Engineer: A loop isoleucine, surrounded by several binder side chains, stands out in this site on a bacterial DUF2442 domain-containing protein. The binder is a nanobody, numbered sequentially rather than by an antibody scheme.

The target sequence is: MEKIHDVEYIRFSHDSCILKVDGQEYRFLLSEISKKLSNASEVERNHYRIMASGYGIHWPLLDEDLSIDGLLGIIHAPPVHLTKRVRYSQAA

The starting binder is: QVQLQESGGGLVQAGGSLRLSCAASGFTDSIINVGWYRQAPGKEREFVAAILFTGRTNYADSVKGRFTISRDNAKNTVYLQMNSLKPEDTAVYYCAARSSFSTSGRDYWGQGTQVTVSS

Predicted complex (target, then binder):
């Protein structure tokens, strides 16, 4: 599987986390991205797995996962063949 | 049902302006990320602009300084203001949105709106 993201680390501090992905750090308020992580203990927060290819992070004790693309604001476009169903002349 | 509805496309002279709207319905919560993509005939769909849940915006190099994305959360609508339009901007413009941070979350796409810039 091709690597999508290089997820280096995630660190937690009170109500926030710092995520380093692809050489850049991002800070997130946990209450905005995951109620489960926001309400979790330090032990629960730190028990995680980086998913294969780096597409996400999974917390087994919380049954929670987060998409790296979702956090970074990346929306995958469908392949061009799927877009052939959209008709340019469709108005009404 | 989750729906994205684009509007505001049309025919405009080069140098002119258009404002596209993307109205979202059927979401139970606020949309976290919204983006605009465009596709010209015979070309791959390409990224144009995005606005994130933090308010941060991103633009393709080809539109920086000419296009501005904005959000009206009260109306659950995202806008793309397109100024100084060029014939190369001619394409179908698609709105896309993500409503979940989960890896099982889904991306949603509108039907597209045609923008034609005449020389």
């Amino acid at each position: 599987m091709e690597k999508i993201h290089d997820v280096e680390y995630i660190r937690f501090s009170h109500d926030s986390c710092i995520l380093k992905v692809d050489g850049q750090e991002y800070r997130f308020l946990l209450s905005e991205i995951s109620k489960k992580l926001s309400n979790a203990s330090e032990v629960e927060r730190n028990h995680y797995r980086i998913m294969a290819s780096g597409y996400g992070i999974h917390w087994p004790l919380l049954d929670e996962d987060l998409s790296i693309d979702g956090l970074l604001g990346i929306i995958h476009a469908p392949p061009v063949h799927l877009t052939k169903r959209v008709r340019y002349s469709q108005a009404a | 049902q989750v729906q994205l509805q684009e509007s505001g496309g049309g025919l405009v002279q080069a140098g002119g302006s258009l404002r596209l709207s993307c109205a979202a319905s059927g979401f139970t919560d606020s949309i976290i990320n919204v983006g605009w993509y465009r596709q010209a005939p015979g070309k791959e769909r390409e990224f144009v602009a995005a606005i994130l849940f933090t308010g941060r915006t991103n633009y393709a190099d080809s539109v920086k300084g000419r296009f501005t994305i904005s959000r009206d959360n009260a109306k659950n609508t995202v806008y793309l203001q397109m100024n100084s339009l060029k014939p190369e901007d001619t394409a179908v413009y698609y709105c896309a949105a993500r409503s979940s941070f989960s890896t099982s979350g889904r991306d949603y796409w509108g039907q597209g709106t045609q923008v034609t810039v005449s020389s």

Analyst: That is target I75, which meets binder Y37, A96 and D107. In CDR3, binder F101 lies against the target's helical residues I33, G70 and L71, while binder T103 hydrogen-bonds to D65 on a target strand. None of these binders has been made or tested, so structures and outcomes alike are computed.

Engineer: Consider R98F with D107L. Does the pair raise, lower or preserve binding?

Analyst: It lowers predicted binding sharply. In the starting design, our reference, CDR3 residue R98 grazes target S67, G70 and I75, and binder D107 rests on that isoleucine. Two charges give way to hydrophobic groups, but the mutant has no reliable pose to show which matters.

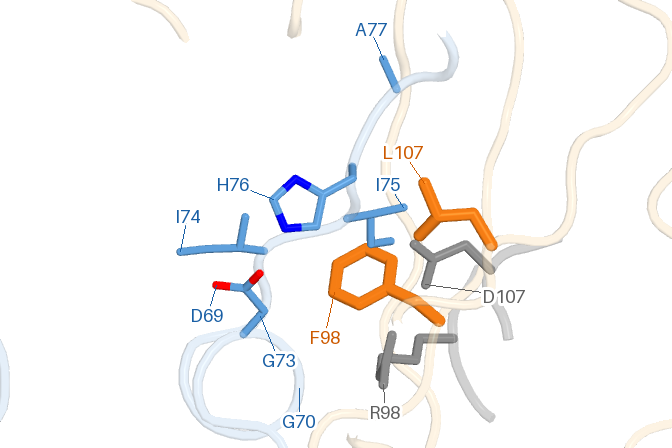
R98F and D107L are overlaid on the earlier pose near target G70, I75 and H76, with old side chains gray, new ones orange and target residues blue. The close-ups each come from a single predicted structure, whose polar contacts are dashed; some don't hold up in repeat predictions, and the text doesn't count them.

Engineer: Is G35A expected to increase affinity?

Analyst: No, little change is expected. Either residue at this CDR1 position only brushes target I75. The pose shifts and binder W109 gains a hydrogen bond to the target's H76 backbone, without evident benefit, so the reference stays.

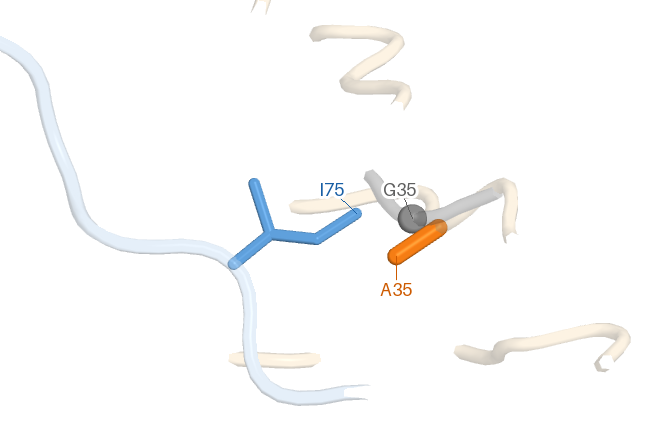
G35A is shown beside target I75.

Engineer: Before I order N33R with T54S, does the pair hurt binding?

Analyst: No, it is predicted to help, and becomes the reference. Binder R33 keeps the hydrogen bond to target G70's backbone but loses contact with target G73. In CDR2, S54 hydrogen-bonds to target E32, where threonine had no steady partner. The shifted pose also brings binder L52 and R56 against that glutamate, though binder F53 leaves target I33. Engaging the glutamate may explain the gain, but neither mutation is isolated.

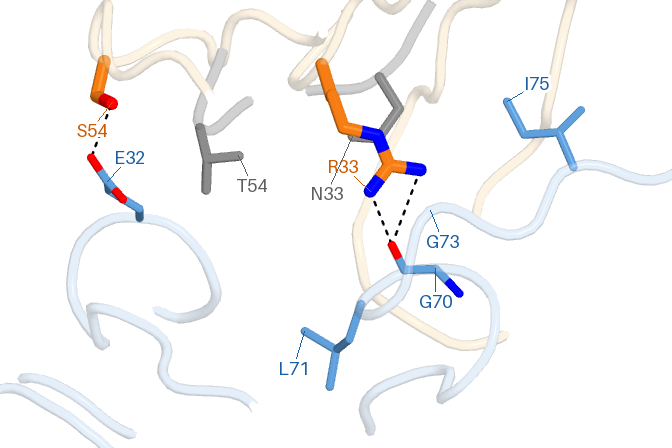
N33R and T54S are shown with target E32, G70 and G73.

Engineer: My colleague thinks the F53I, F101L mutant binds more poorly than the reference. Is that true?

Analyst: Yes, the predictions agree. The pose shifts, and binder L101 keeps the backbone hydrogen bond with target S67 but no longer reaches target L71. Binder position 53 has no steady contact either way. Lost hydrophobic packing is a plausible cause, though both mutations could contribute.

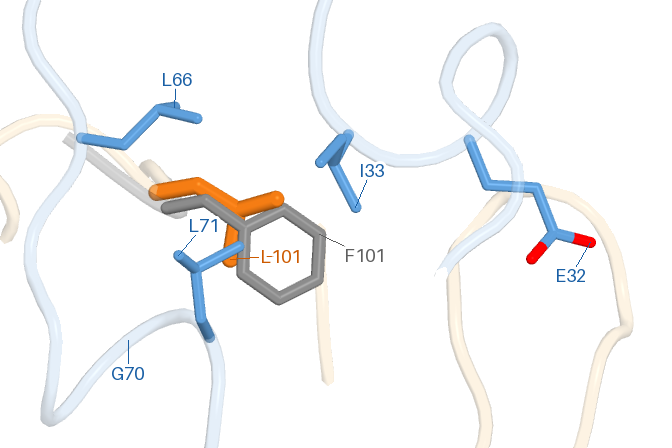
F101L is shown among target I33, G70 and L71.

Engineer: Consider R56F with R98Y. Does binding rise, fall or hold?

Analyst: It is predicted to fall steeply. The mutations remove binder R56's salt bridge with target E32 and replace the arginine lying against target G70. Neutral rings cannot supply that charge pairing, but without a dependable pose the cause is uncertain.

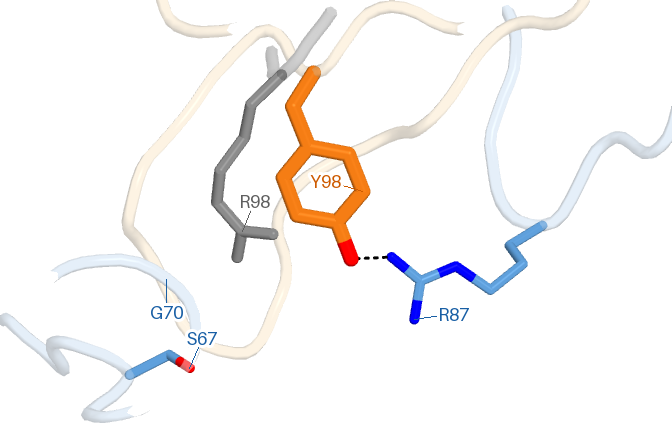
R98Y is shown near target S67, G70 and R87.

Engineer: Should L52R with R98Q increase affinity?

Analyst: No, a large decrease is expected. In the reference, binder L52 touches target E32 and binder R98 touches target G70; the mutant cannot be placed with confidence. Every mutant so far lacking R98 fares badly, which suggests it matters, although each carries another mutation.

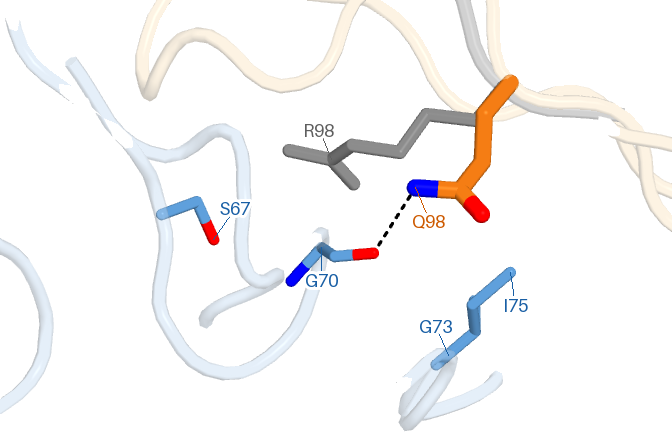
R98Q is shown with target S67, G70, G73 and I75.

Engineer: Before I32V goes on the order sheet, does it hurt binding?

Analyst: No, modelled binding improves, and it is carried forward. Neither side chain at this CDR1 position steadily touches the target, but binder F53 gains contact with target E32. The smaller valine may let neighbouring loops settle differently; direct contacts do not explain the gain.

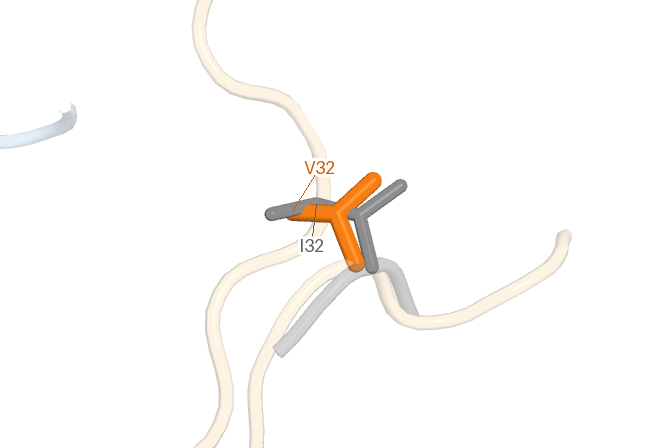
I32V is shown with no target residue close enough to draw.

Engineer: Is F101L alone weaker than the reference, as my colleague suspects?

Analyst: Yes, it is predicted to be weaker. Leucine still meets target I33 and G70 but gives up L71, while binder L52 and F53 leave target E32. Binder R98 gains a hydrogen bond to target S67, apparently too little to compensate. Here the larger ring seems to fill the hydrophobic patch better.

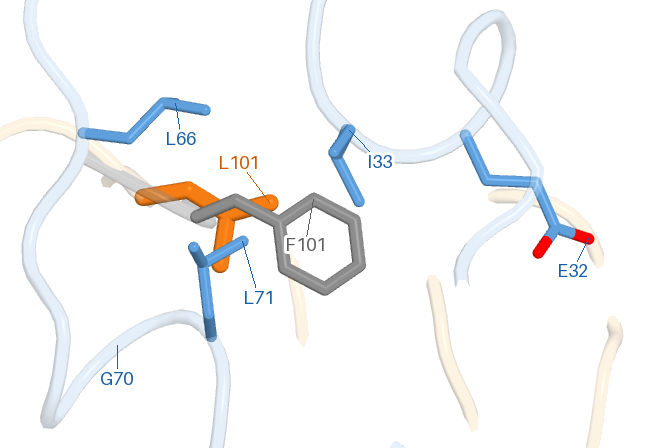
F101L is shown against target E32, I33, G70 and L71.

Engineer: Consider F53I with F101L again, now alongside V32. Does that raise, lower or preserve binding?

Analyst: It greatly lowers computed binding. Target L71 again loses its contact with binder position 101, and binder I53 lacks the ring's contact with target E32. The drop exceeds that for F101L alone, so shrinking F53 appears to add its own cost.

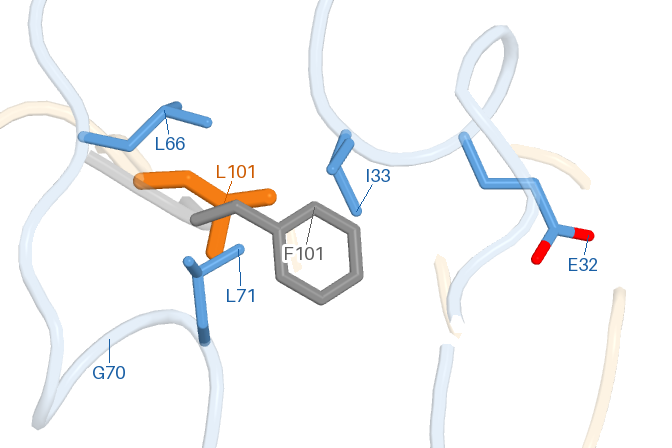
F101L is shown near target I33, L66 and L71.

Engineer: Is A96W with T103Y expected to strengthen binding?

Analyst: No, much weaker binding is expected. Binder A96 fits against target I75, whereas tryptophan finds no steady contact. Binder Y103 gains a hydrogen bond to target I57's backbone but loses target M51 and the side-chain bond to target D65. The pose shifts, and binder W109 loses its hold on target H76 and P78. Both CDR3 replacements are bulky, so crowding is plausible.

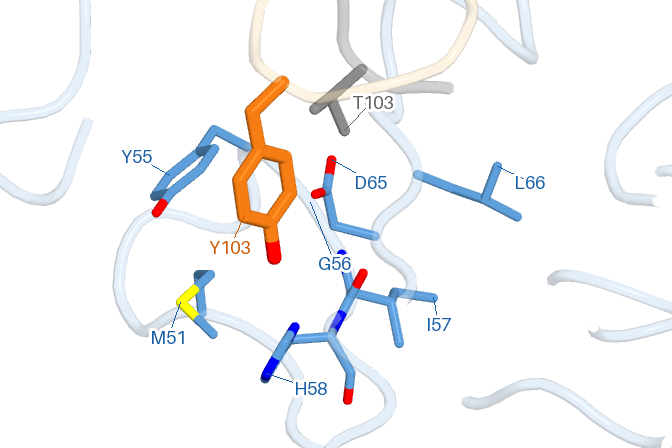
T103Y is shown with target M51, Y55, I57 and D65.

Engineer: Before I order R33N with F101L, does that combination hurt?

Analyst: No, it helps predicted binding and becomes the reference. The restored N33 keeps the bond to target G70's backbone. Binder L101 again misses target L71, but binder F53 now covers it, along with target F28 and I33. Since F101L alone loses against the same reference, R33N makes the difference, perhaps by letting F53 settle into the space leucine leaves.

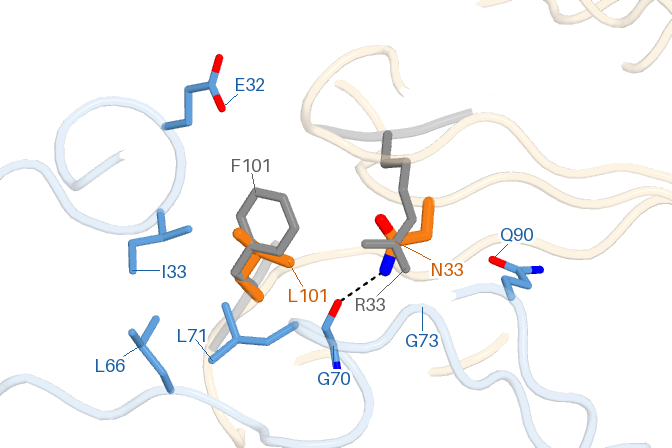
R33N and F101L are shown with target I33, G70, L71 and G73.

Engineer: My colleague expects the G35Q mutant to bind more poorly. Do you agree?

Analyst: No, it is modelled to bind more strongly, and is the new reference. Glycine only skims target Q90, whereas glutamine hydrogen-bonds to the target's G73 backbone and lies against its I75. Binder N33 also regains contact with target G73. Glutamine's length and amide probably offer what alanine could not.

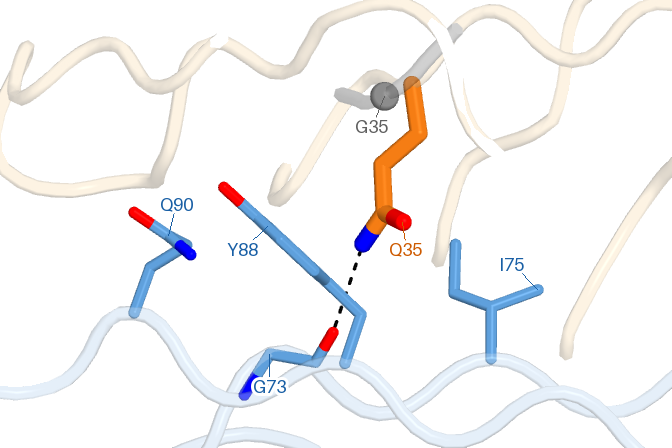
G35Q is shown among target G73, I75, Y88 and Q90.

Engineer: Consider R56H with A97I. Is binding raised, lowered or preserved?

Analyst: Lowered substantially, in the prediction. Histidine loses arginine's contact with target A92, while binder position 97 scarcely reaches target I75 either way. The pose shifts, and binder L52 replaces N33 against target G73. These modest changes do not readily explain so large a drop.

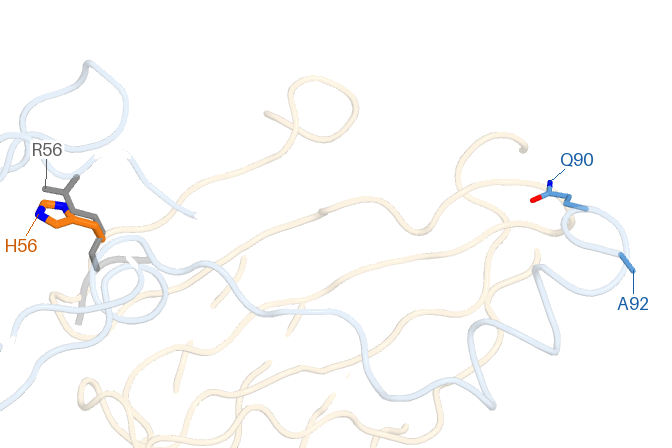
R56H is shown near target Q90 and A92.

Engineer: Would you expect F53I with R56Y to increase affinity?

Analyst: No, a decrease is expected. Binder F53 spans target F28, E32, I33 and L71, but isoleucine merely grazes the glutamate. Binder Y56 also loses target A92. Uncovering the hydrophobic patch seems a likely cost, though the mutations are not separated.

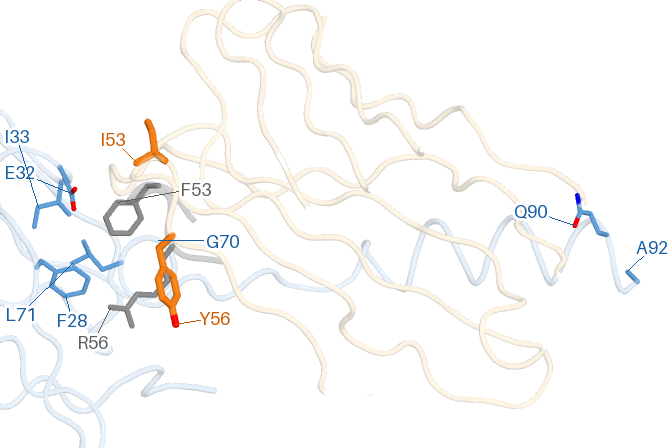
F53I and R56Y are shown with target F28, E32, I33, L71 and A92.

Engineer: Before I add L52I to the order, does it harm binding?

Analyst: Yes, predicted binding suffers. This CDR2 leucine rests on target Q90, and isoleucine makes no lasting contact. The two are the same size, so branching nearer the backbone probably spoils the fit.

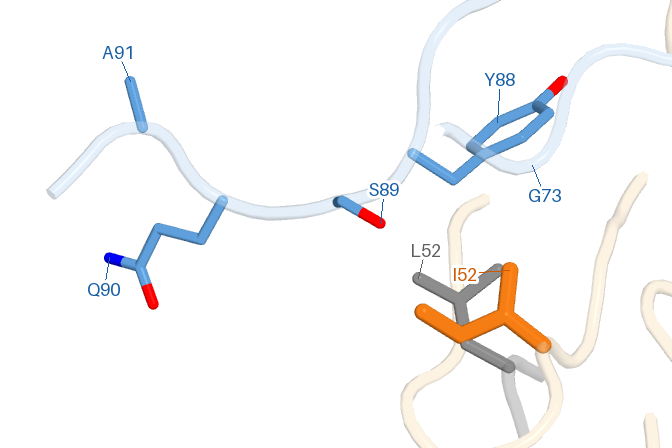
L52I is shown beside target G73, Y88 and Q90.

Engineer: Is it true, as my colleague thinks, that L101F with D107L binds worse than the reference?

Analyst: Yes, far worse by prediction. Binder F101 regains target L71, while binder L107 keeps target I75 but cannot make aspartate's hydrogen bond to target H76's backbone. The shifted pose adds bonds from binder Y37 and S54, yet binder N33 loses target G70 and G73, and binder F53 loses target F28. Either mutation could be responsible.

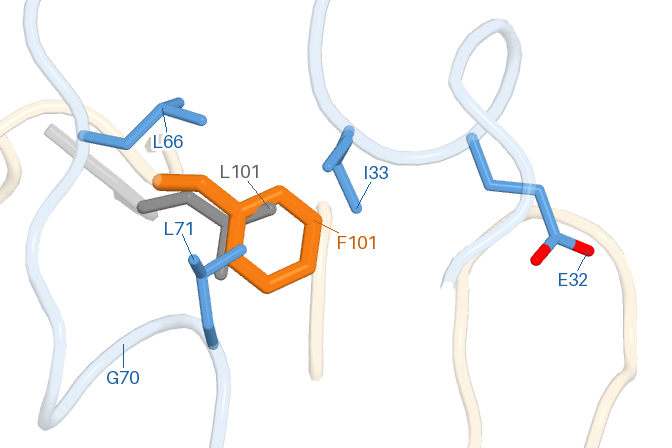
L101F is shown among target I33, G70 and L71.

Engineer: Consider L101Y. Does it raise, lower or preserve binding?

Analyst: It lowers computed binding markedly. Tyrosine keeps leucine's contacts and adds target L71, but binder F53 loses target F28 and E32, and binder N33 loses target G73. Despite gains elsewhere, including a bond from binder S102 to target D65, the ring may compete with F53 for one patch, or bring a hydroxyl where it is poorly accommodated.

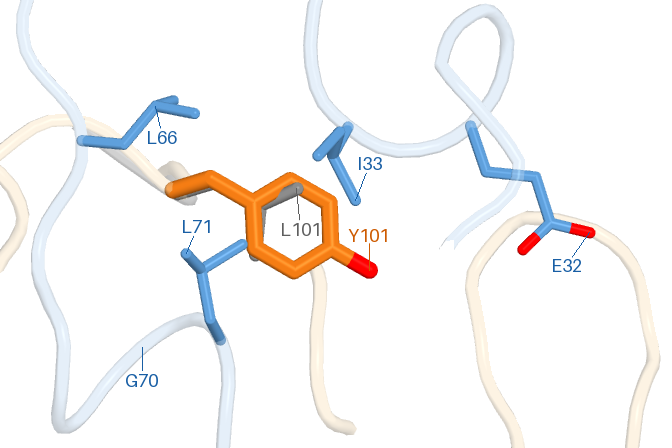
L101Y is shown with target E32, I33, G70 and L71.

Engineer: Which design comes out best overall?

Analyst: The one carrying I32V, G35Q, T54S and F101L, which is predicted to bind far better than the start and has a confidently modelled interface.

Its sequence is: QVQLQESGGGLVQAGGSLRLSCAASGFTDSIVNVQWYRQAPGKEREFVAAILFSGRTNYADSVKGRFTISRDNAKNTVYLQMNSLKPEDTAVYYCAARSSLSTSGRDYWGQGTQVTVSS

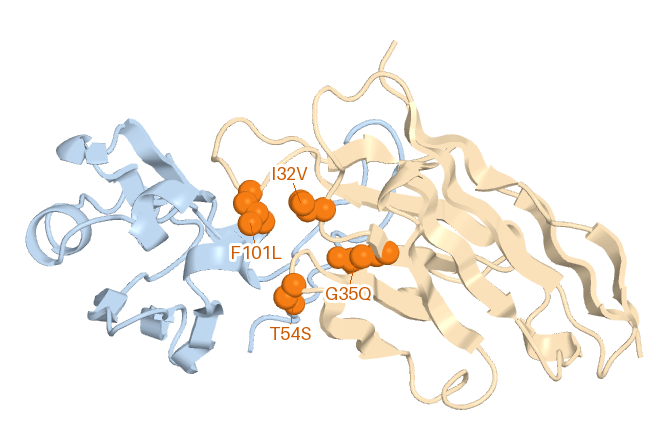
The final complex shows the target in pale blue and the binder in pale orange, with side chains that differ from the start as orange spheres.

Engineer: What does this target want from a binder?

Analyst: The predictions favor covering target F28, I33 and L71 with an aromatic F53 from the binder, beside a smaller L101. That leucine is favored only in context, with binder N33 rather than arginine.

They also favor polar side chains that reach the target's backbone: binder N33 to G70, Q35 to G73, and D107 and W109 to H76, with the last three also surrounding target I75. Along the strand, the binder's compact T103 bonds to target D65, and its R98 to target S67. Valine suits binder position 32, and leucine position 52.

They disfavor isoleucine at binder positions 52 and 53, and tyrosine at 101. Replacing binder R56, R98 or D107, or enlarging A96, A97 or T103, also looks risky, though that evidence comes only from paired mutations.